A nanobody against a predicted SnoaL-like enzyme

The surface covered by the binder combined hydrophobic side chains from helix and strands with loops rich in proline and charged residues. It belonged to a predicted SnoaL-like aldol condensation-catalyzing enzyme from Pseudomonadota.

Target sequence: MVSARPSLASTSRGLTVHSSRTRFAGRLDSGVRCHTTHLGGHMLKAQLATTIAFVMCCSSVQAETTAKATCEPTAEGSRNLVVSFYTQALIDKQVRAAFDTYVSPDFVEHKPDVPNGSRSAVVDFLEGLVTELPGARWEILRTVAEKDLVFLHARFSPAPGAPPYAIADVFRVDNCAIVEHWDVVGPPRDGMPNKNSRF

Starting nanobody sequence: QVQLQESGGGLVQAGGSLRLSCAASGSWRSRYDLGWYRQAPGKQREFVAISDEESEDSAGSVKGRFTISRDNAKNTVYLQMNSLEPEDTAVYYCNVFKGLRFYWGQGTQVTVSA

All structures and outcomes were computed rather than measured, with the effect of each change inferred from the predicted interface. Numbering ran sequentially along each chain, not by an antibody scheme. Each round altered the best design so far, called the parent. The starting nanobody had no reliably predicted position on the target.

Given D33N/G99T/R101V, spanning the binding loops CDR1 and CDR3, the round 1 variant was expected to bind about as well as the parent. Removing two opposite charges and a flexible glycine left its placement uncertain, and the parent was kept.

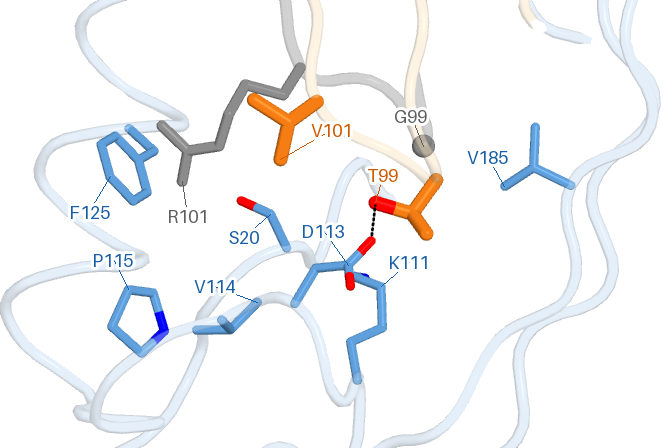
R101V and G99T, with old side chains in gray, new ones in orange, and target residues including K111, D113 and F125 in blue. Each close-up shows one of several predicted models, with close polar atoms joined by dashes; only those that persist from model to model count as bonds in the text.

When D57H/L100I/F102I was introduced in round 2, the predicted verdict was essentially no change in binding. This variant could be placed: H57 lay against target P163, I100 against F125, and I102 against L129 and L133. These plausible nonpolar pairings brought no clear advantage and were not retained.

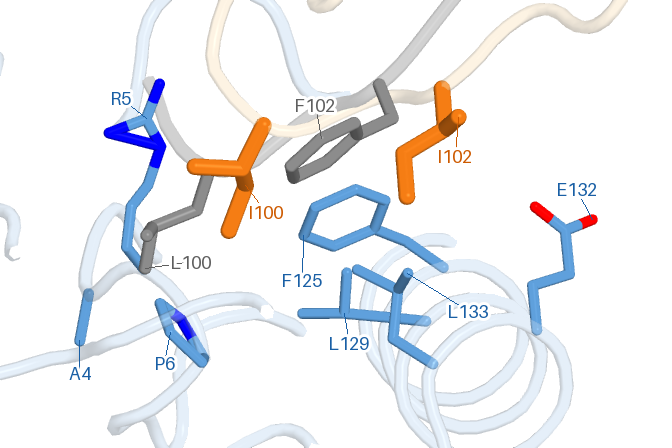
L100I and F102I with target F125, L129, E132 and L133.

In comparison to the parent, the binder carrying D33G/G99M/L100P in round 3 showed a loss of predicted affinity. Moving a glycine and adding a proline may have disturbed the loops, but there were no dependable contacts to explain the loss.

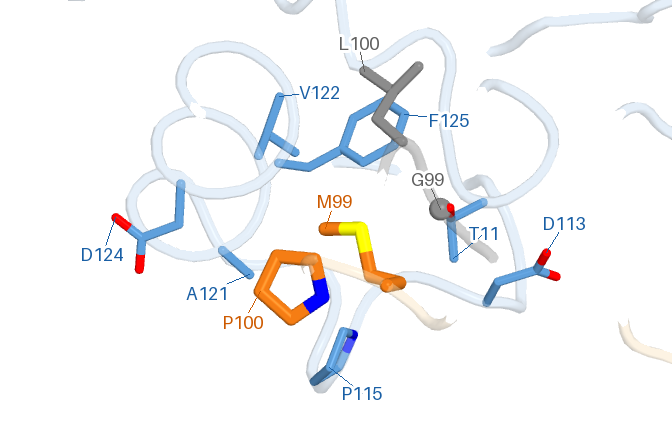
G99M and L100P near target D113, P115 and F125, with the old binder laid onto the new pose.

In round 4, there was reason to expect that F97Y/L100R/R101Y made binding weaker. The changes shifted a positive charge along CDR3 and removed a leucine, but with the placement unresolved, none could be singled out. The starting design remained the parent.

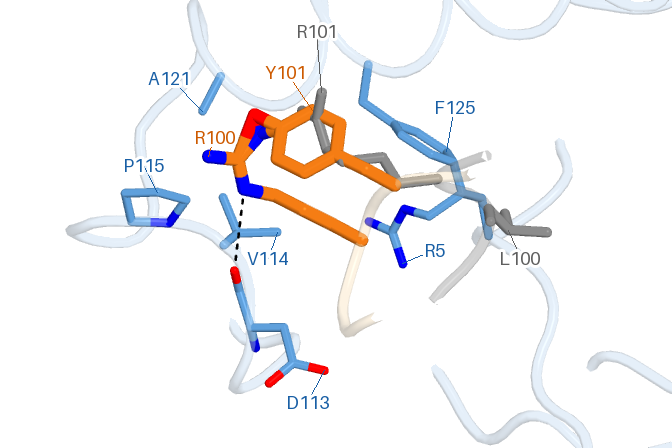
L100R and R101Y near target D113, P115 and F125, with the old binder laid onto the new pose.

Under E54Y in round 5, the modelled interaction was largely unaffected. The new CDR2 tyrosine rested on target R189. Aromatic rings often pair well with arginine, but this contact alone did not displace the parent.

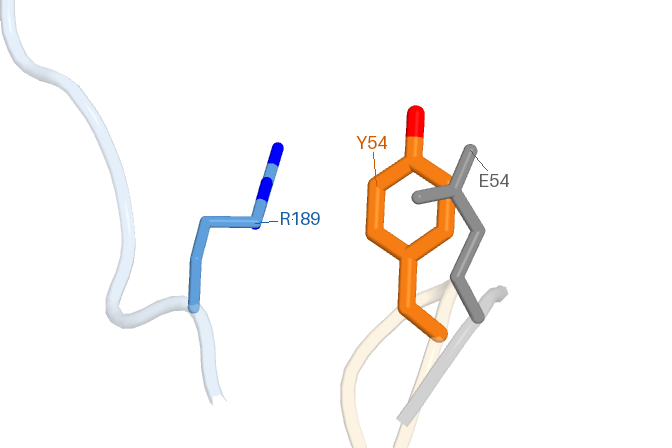
E54Y with target R189.

D57S, in round 6, left the nanobody a similarly good binder by prediction. The small, neutral serine only grazed target P163 and D190, and the variant was set aside.

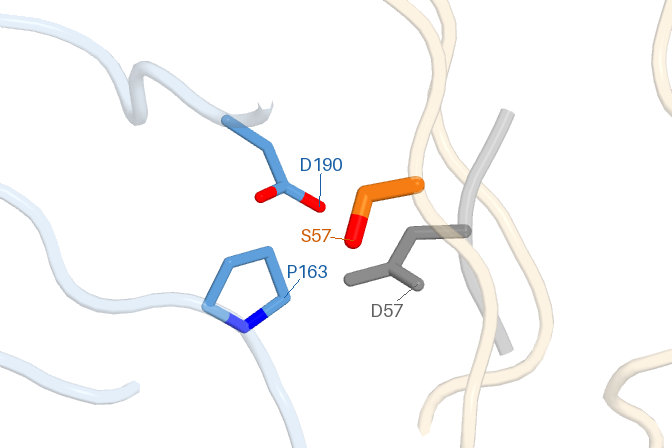
D57S with target P163 and D190.

Given F97Y/R101L/Y103R, the round 7 variant was expected to fall short of the parent in binding. It could not be placed with confidence. Both variants containing F97Y had fared worse, but both also lost binder R101, so the cause stayed open.

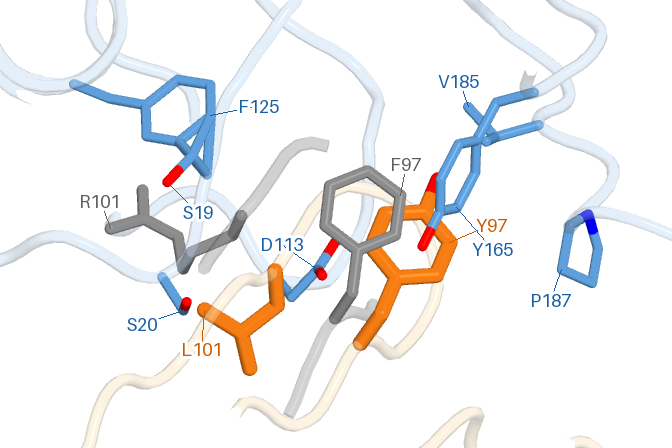
F97Y and R101L with target D113, F125, Y165 and V185.

When E54Y/S55R/G99D was introduced in round 8, the computed verdict was little change in binding. Redistributing charge across CDR2 and CDR3 produced no trustworthy contacts, and the parent stood.

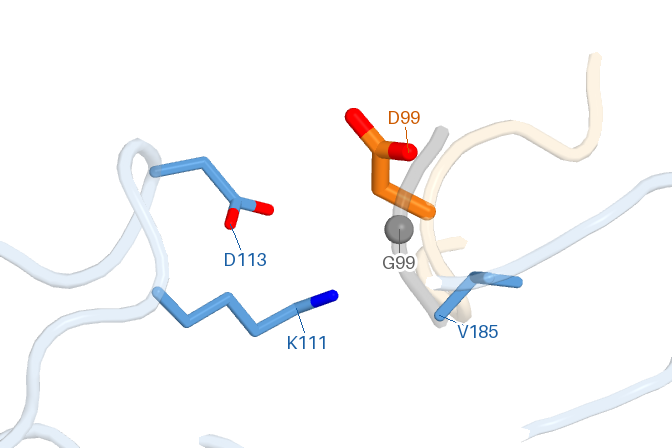
G99D with target K111, D113 and V185.

In comparison to the parent, the binder carrying R31N/D57S/F102V in round 9 showed a gain in predicted affinity and became the new parent. It had a defined pose, in which S57 hydrogen-bonded to target D190 and V102 leaned on target E132, while N31 made no consistent contact. Serine plausibly suited an acidic neighbour better than aspartate did. Yet D57S alone had made little difference, so the gain appeared to need at least one of its companions.

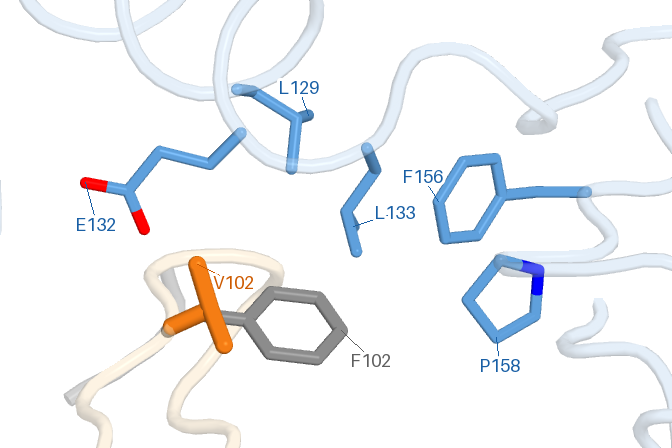
F102V with target L129, E132 and L133.

In round 10, there was reason to expect that D52T/E54Y/G99N made binding much stronger. Binder D52 had only brushed target P187, P188 and R189, whereas T52 sat against both prolines and hydrogen-bonded to the P188 backbone, a setting suited to threonine's methyl and hydroxyl groups. Position 54 traded a salt bridge with target R189 for tyrosine packing against P187 and R189. N99 preserved glycine's backbone hydrogen bond to target K111 and added packing and a hydrogen bond to D113. The unchanged binder S55 also came to rest on target D190, bonding to its backbone.

All three changes were carried forward. Their separate shares were unknown, although E54Y alone had not helped the starting design.

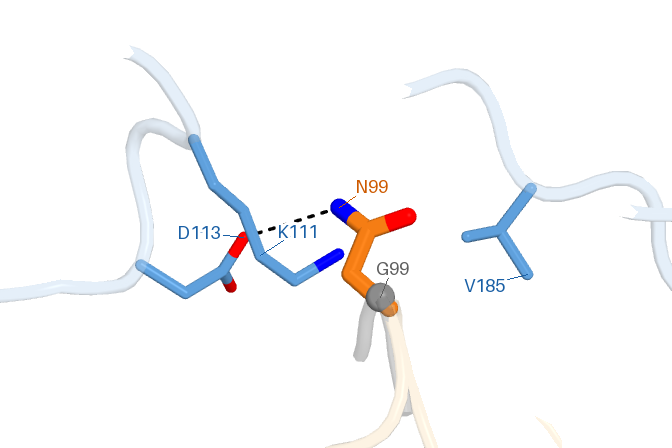
G99N with target K111, D113 and V185.

Under D33K/I50T/S57G in round 11, the modelled interaction was strongly disfavoured. In the parent, D33 lay against target Y165 and hydrogen-bonded to it, I50 covered target P163, and S57 made only glancing contact. The variant lost its defined pose and was dropped. Reversing the charge at 33 and reducing the hydrophobic surface at 50 were plausible causes, though neither was isolated.

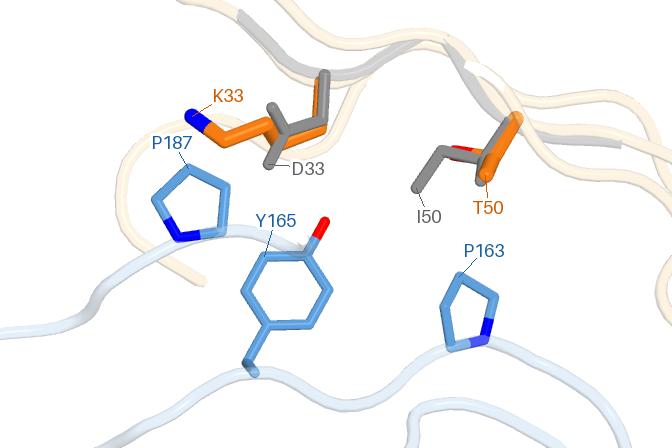
D33K and I50T near target P163, Y165 and P187, with the variant laid onto the parent's pose.

F97L, in round 12, left the nanobody a stronger predicted binder, and this variant became the parent. F97 had touched target L133, F156 and Y165, while leucine kept only Y165. Elsewhere, binder Y37 gained contact with target A159, S57 settled against P163, and the N99 side chain hydrogen-bonded to K111, although L100 lost contact with F125. The smaller side chain may have let the surrounding interface fit better while keeping this position hydrophobic.

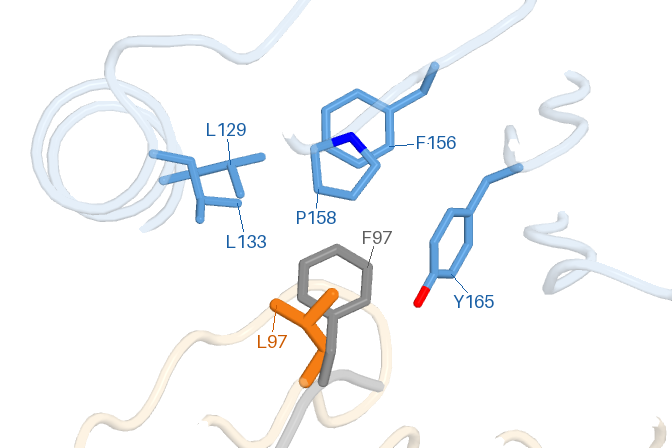
F97L with target L133, F156 and Y165.

Given L97D, the round 13 variant was expected to fall far short of the parent in binding. Aspartate scarcely reached target Y165, on which leucine had rested. Binder Y37 lost target A159, and V102 lost E132 and L133. New contacts from binder I50 to Y165 and W104 to L133 did not compensate. A carboxylate was probably costly in these nonpolar surroundings, and leucine stayed.

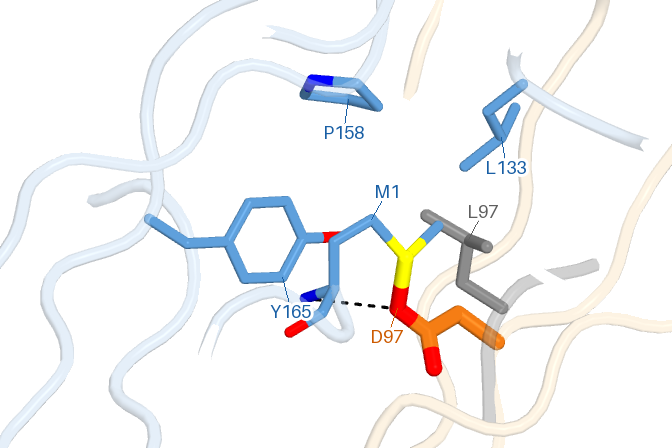
L97D with target L133, P158 and Y165.

When S58V was introduced in round 14, the predicted verdict was no appreciable change in binding. Neither serine nor valine engaged the target steadily, which probably explained the tolerance. A hydrogen bond from binder W104 to the target E132 backbone disappeared at little apparent cost, and the parent was kept.

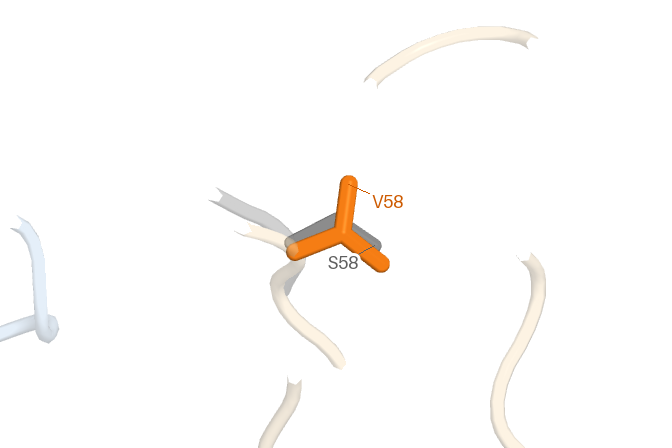
S58V, with no target residue near enough to be drawn.

In comparison to the parent, the binder carrying D33E/S55V/L97F in round 15 showed a large loss of predicted affinity. The longer E33 lay against target P187 and gave up aspartate's hydrogen bond to Y165. V55 still touched target D190 but lacked the hydroxyl with which serine had bonded to the P188 and D190 backbone. F97 reached target L129, L133 and F156 as well as Y165, yet binder T52 lost its packing against both prolines and V102 lost L133. The reversal at 97 undid an earlier gain, and the missing hydrogen bonds probably added to the cost.

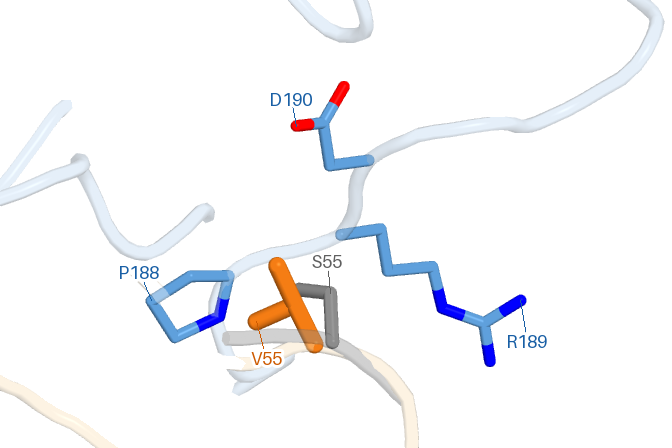
S55V with target P188, R189 and D190.

In round 16, there was reason to expect that Y54W/S57I/L100T made binding weaker. W54 kept tyrosine's contacts with target P187 and R189, and I57 extended beyond P163 to P188, R189 and D190. L100 had nestled among target L129, F156, Y165 and V185, whereas the smaller, more polar T100 lay against D113 and F125. The pose shifted: binder S55 lost its bond to P188 and its packing against D190, and N99 lost its bond to K111. Vacating the hydrophobic cluster or crowding at 57 could each have contributed. The changes were not kept.

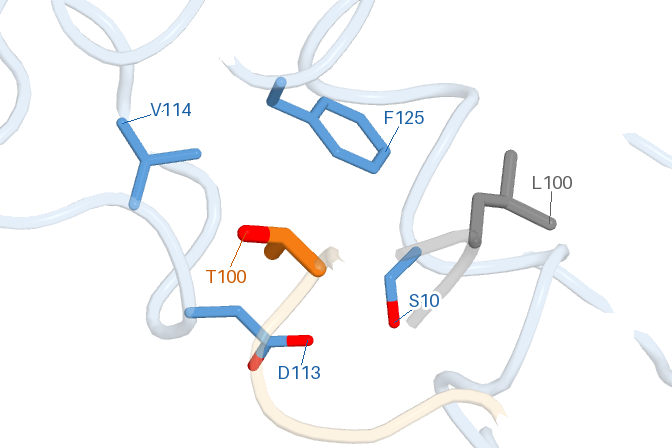
L100T near target D113, V114 and F125, with the old binder laid onto the new pose.

The best design overall came from round 12. It carried R31N/D52T/E54Y/D57S/F97L/G99N/F102V, had a confidently modelled interface, and was predicted to bind far better than the start.

Final sequence: QVQLQESGGGLVQAGGSLRLSCAASGSWRSNYDLGWYRQAPGKQREFVAISTEYSESSAGSVKGRFTISRDNAKNTVYLQMNSLEPEDTAVYYCNVLKNLRVYWGQGTQVTVSA

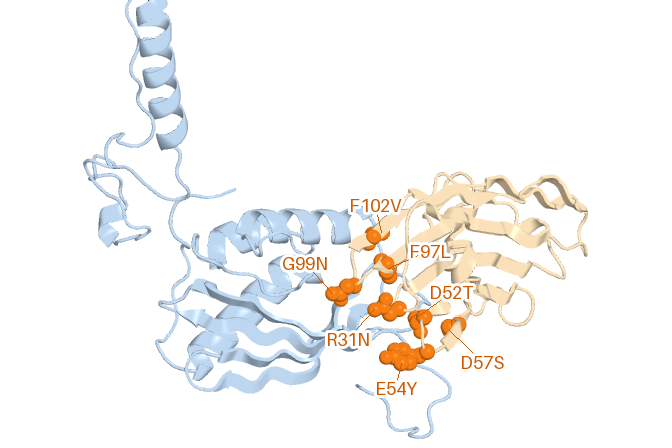
The whole final complex, with the target in pale blue, the binder in pale orange, and side chains differing from the start as orange spheres.

Against this target, the predictions favoured aliphatic CDR3 side chains on the hydrophobic patch: binder L97 on target Y165, L100 among L129, F156, Y165 and V185, and V102 on the helix. The clearest evidence came from position 97, where leucine surpassed phenylalanine and far surpassed aspartate. Hydrogen bonds surrounded this patch, joining binder D33 to target Y165, N99 to K111 and D113, R101 to the D113 backbone, and W104 to E132.

Along target P187 to D190, the favoured design used small hydroxyl side chains, T52 and S55, to reach the backbone, with aromatic Y54 alongside. Binder Y37, F47, I50 and S57 covered the target loop from A159 to P163. The predictions argued against a negative charge or an aromatic ring at 97. Less certainly, because the changes came in groups, they also argued against replacing D33, removing the hydroxyl at 55, or putting polar residues at 50 and 100.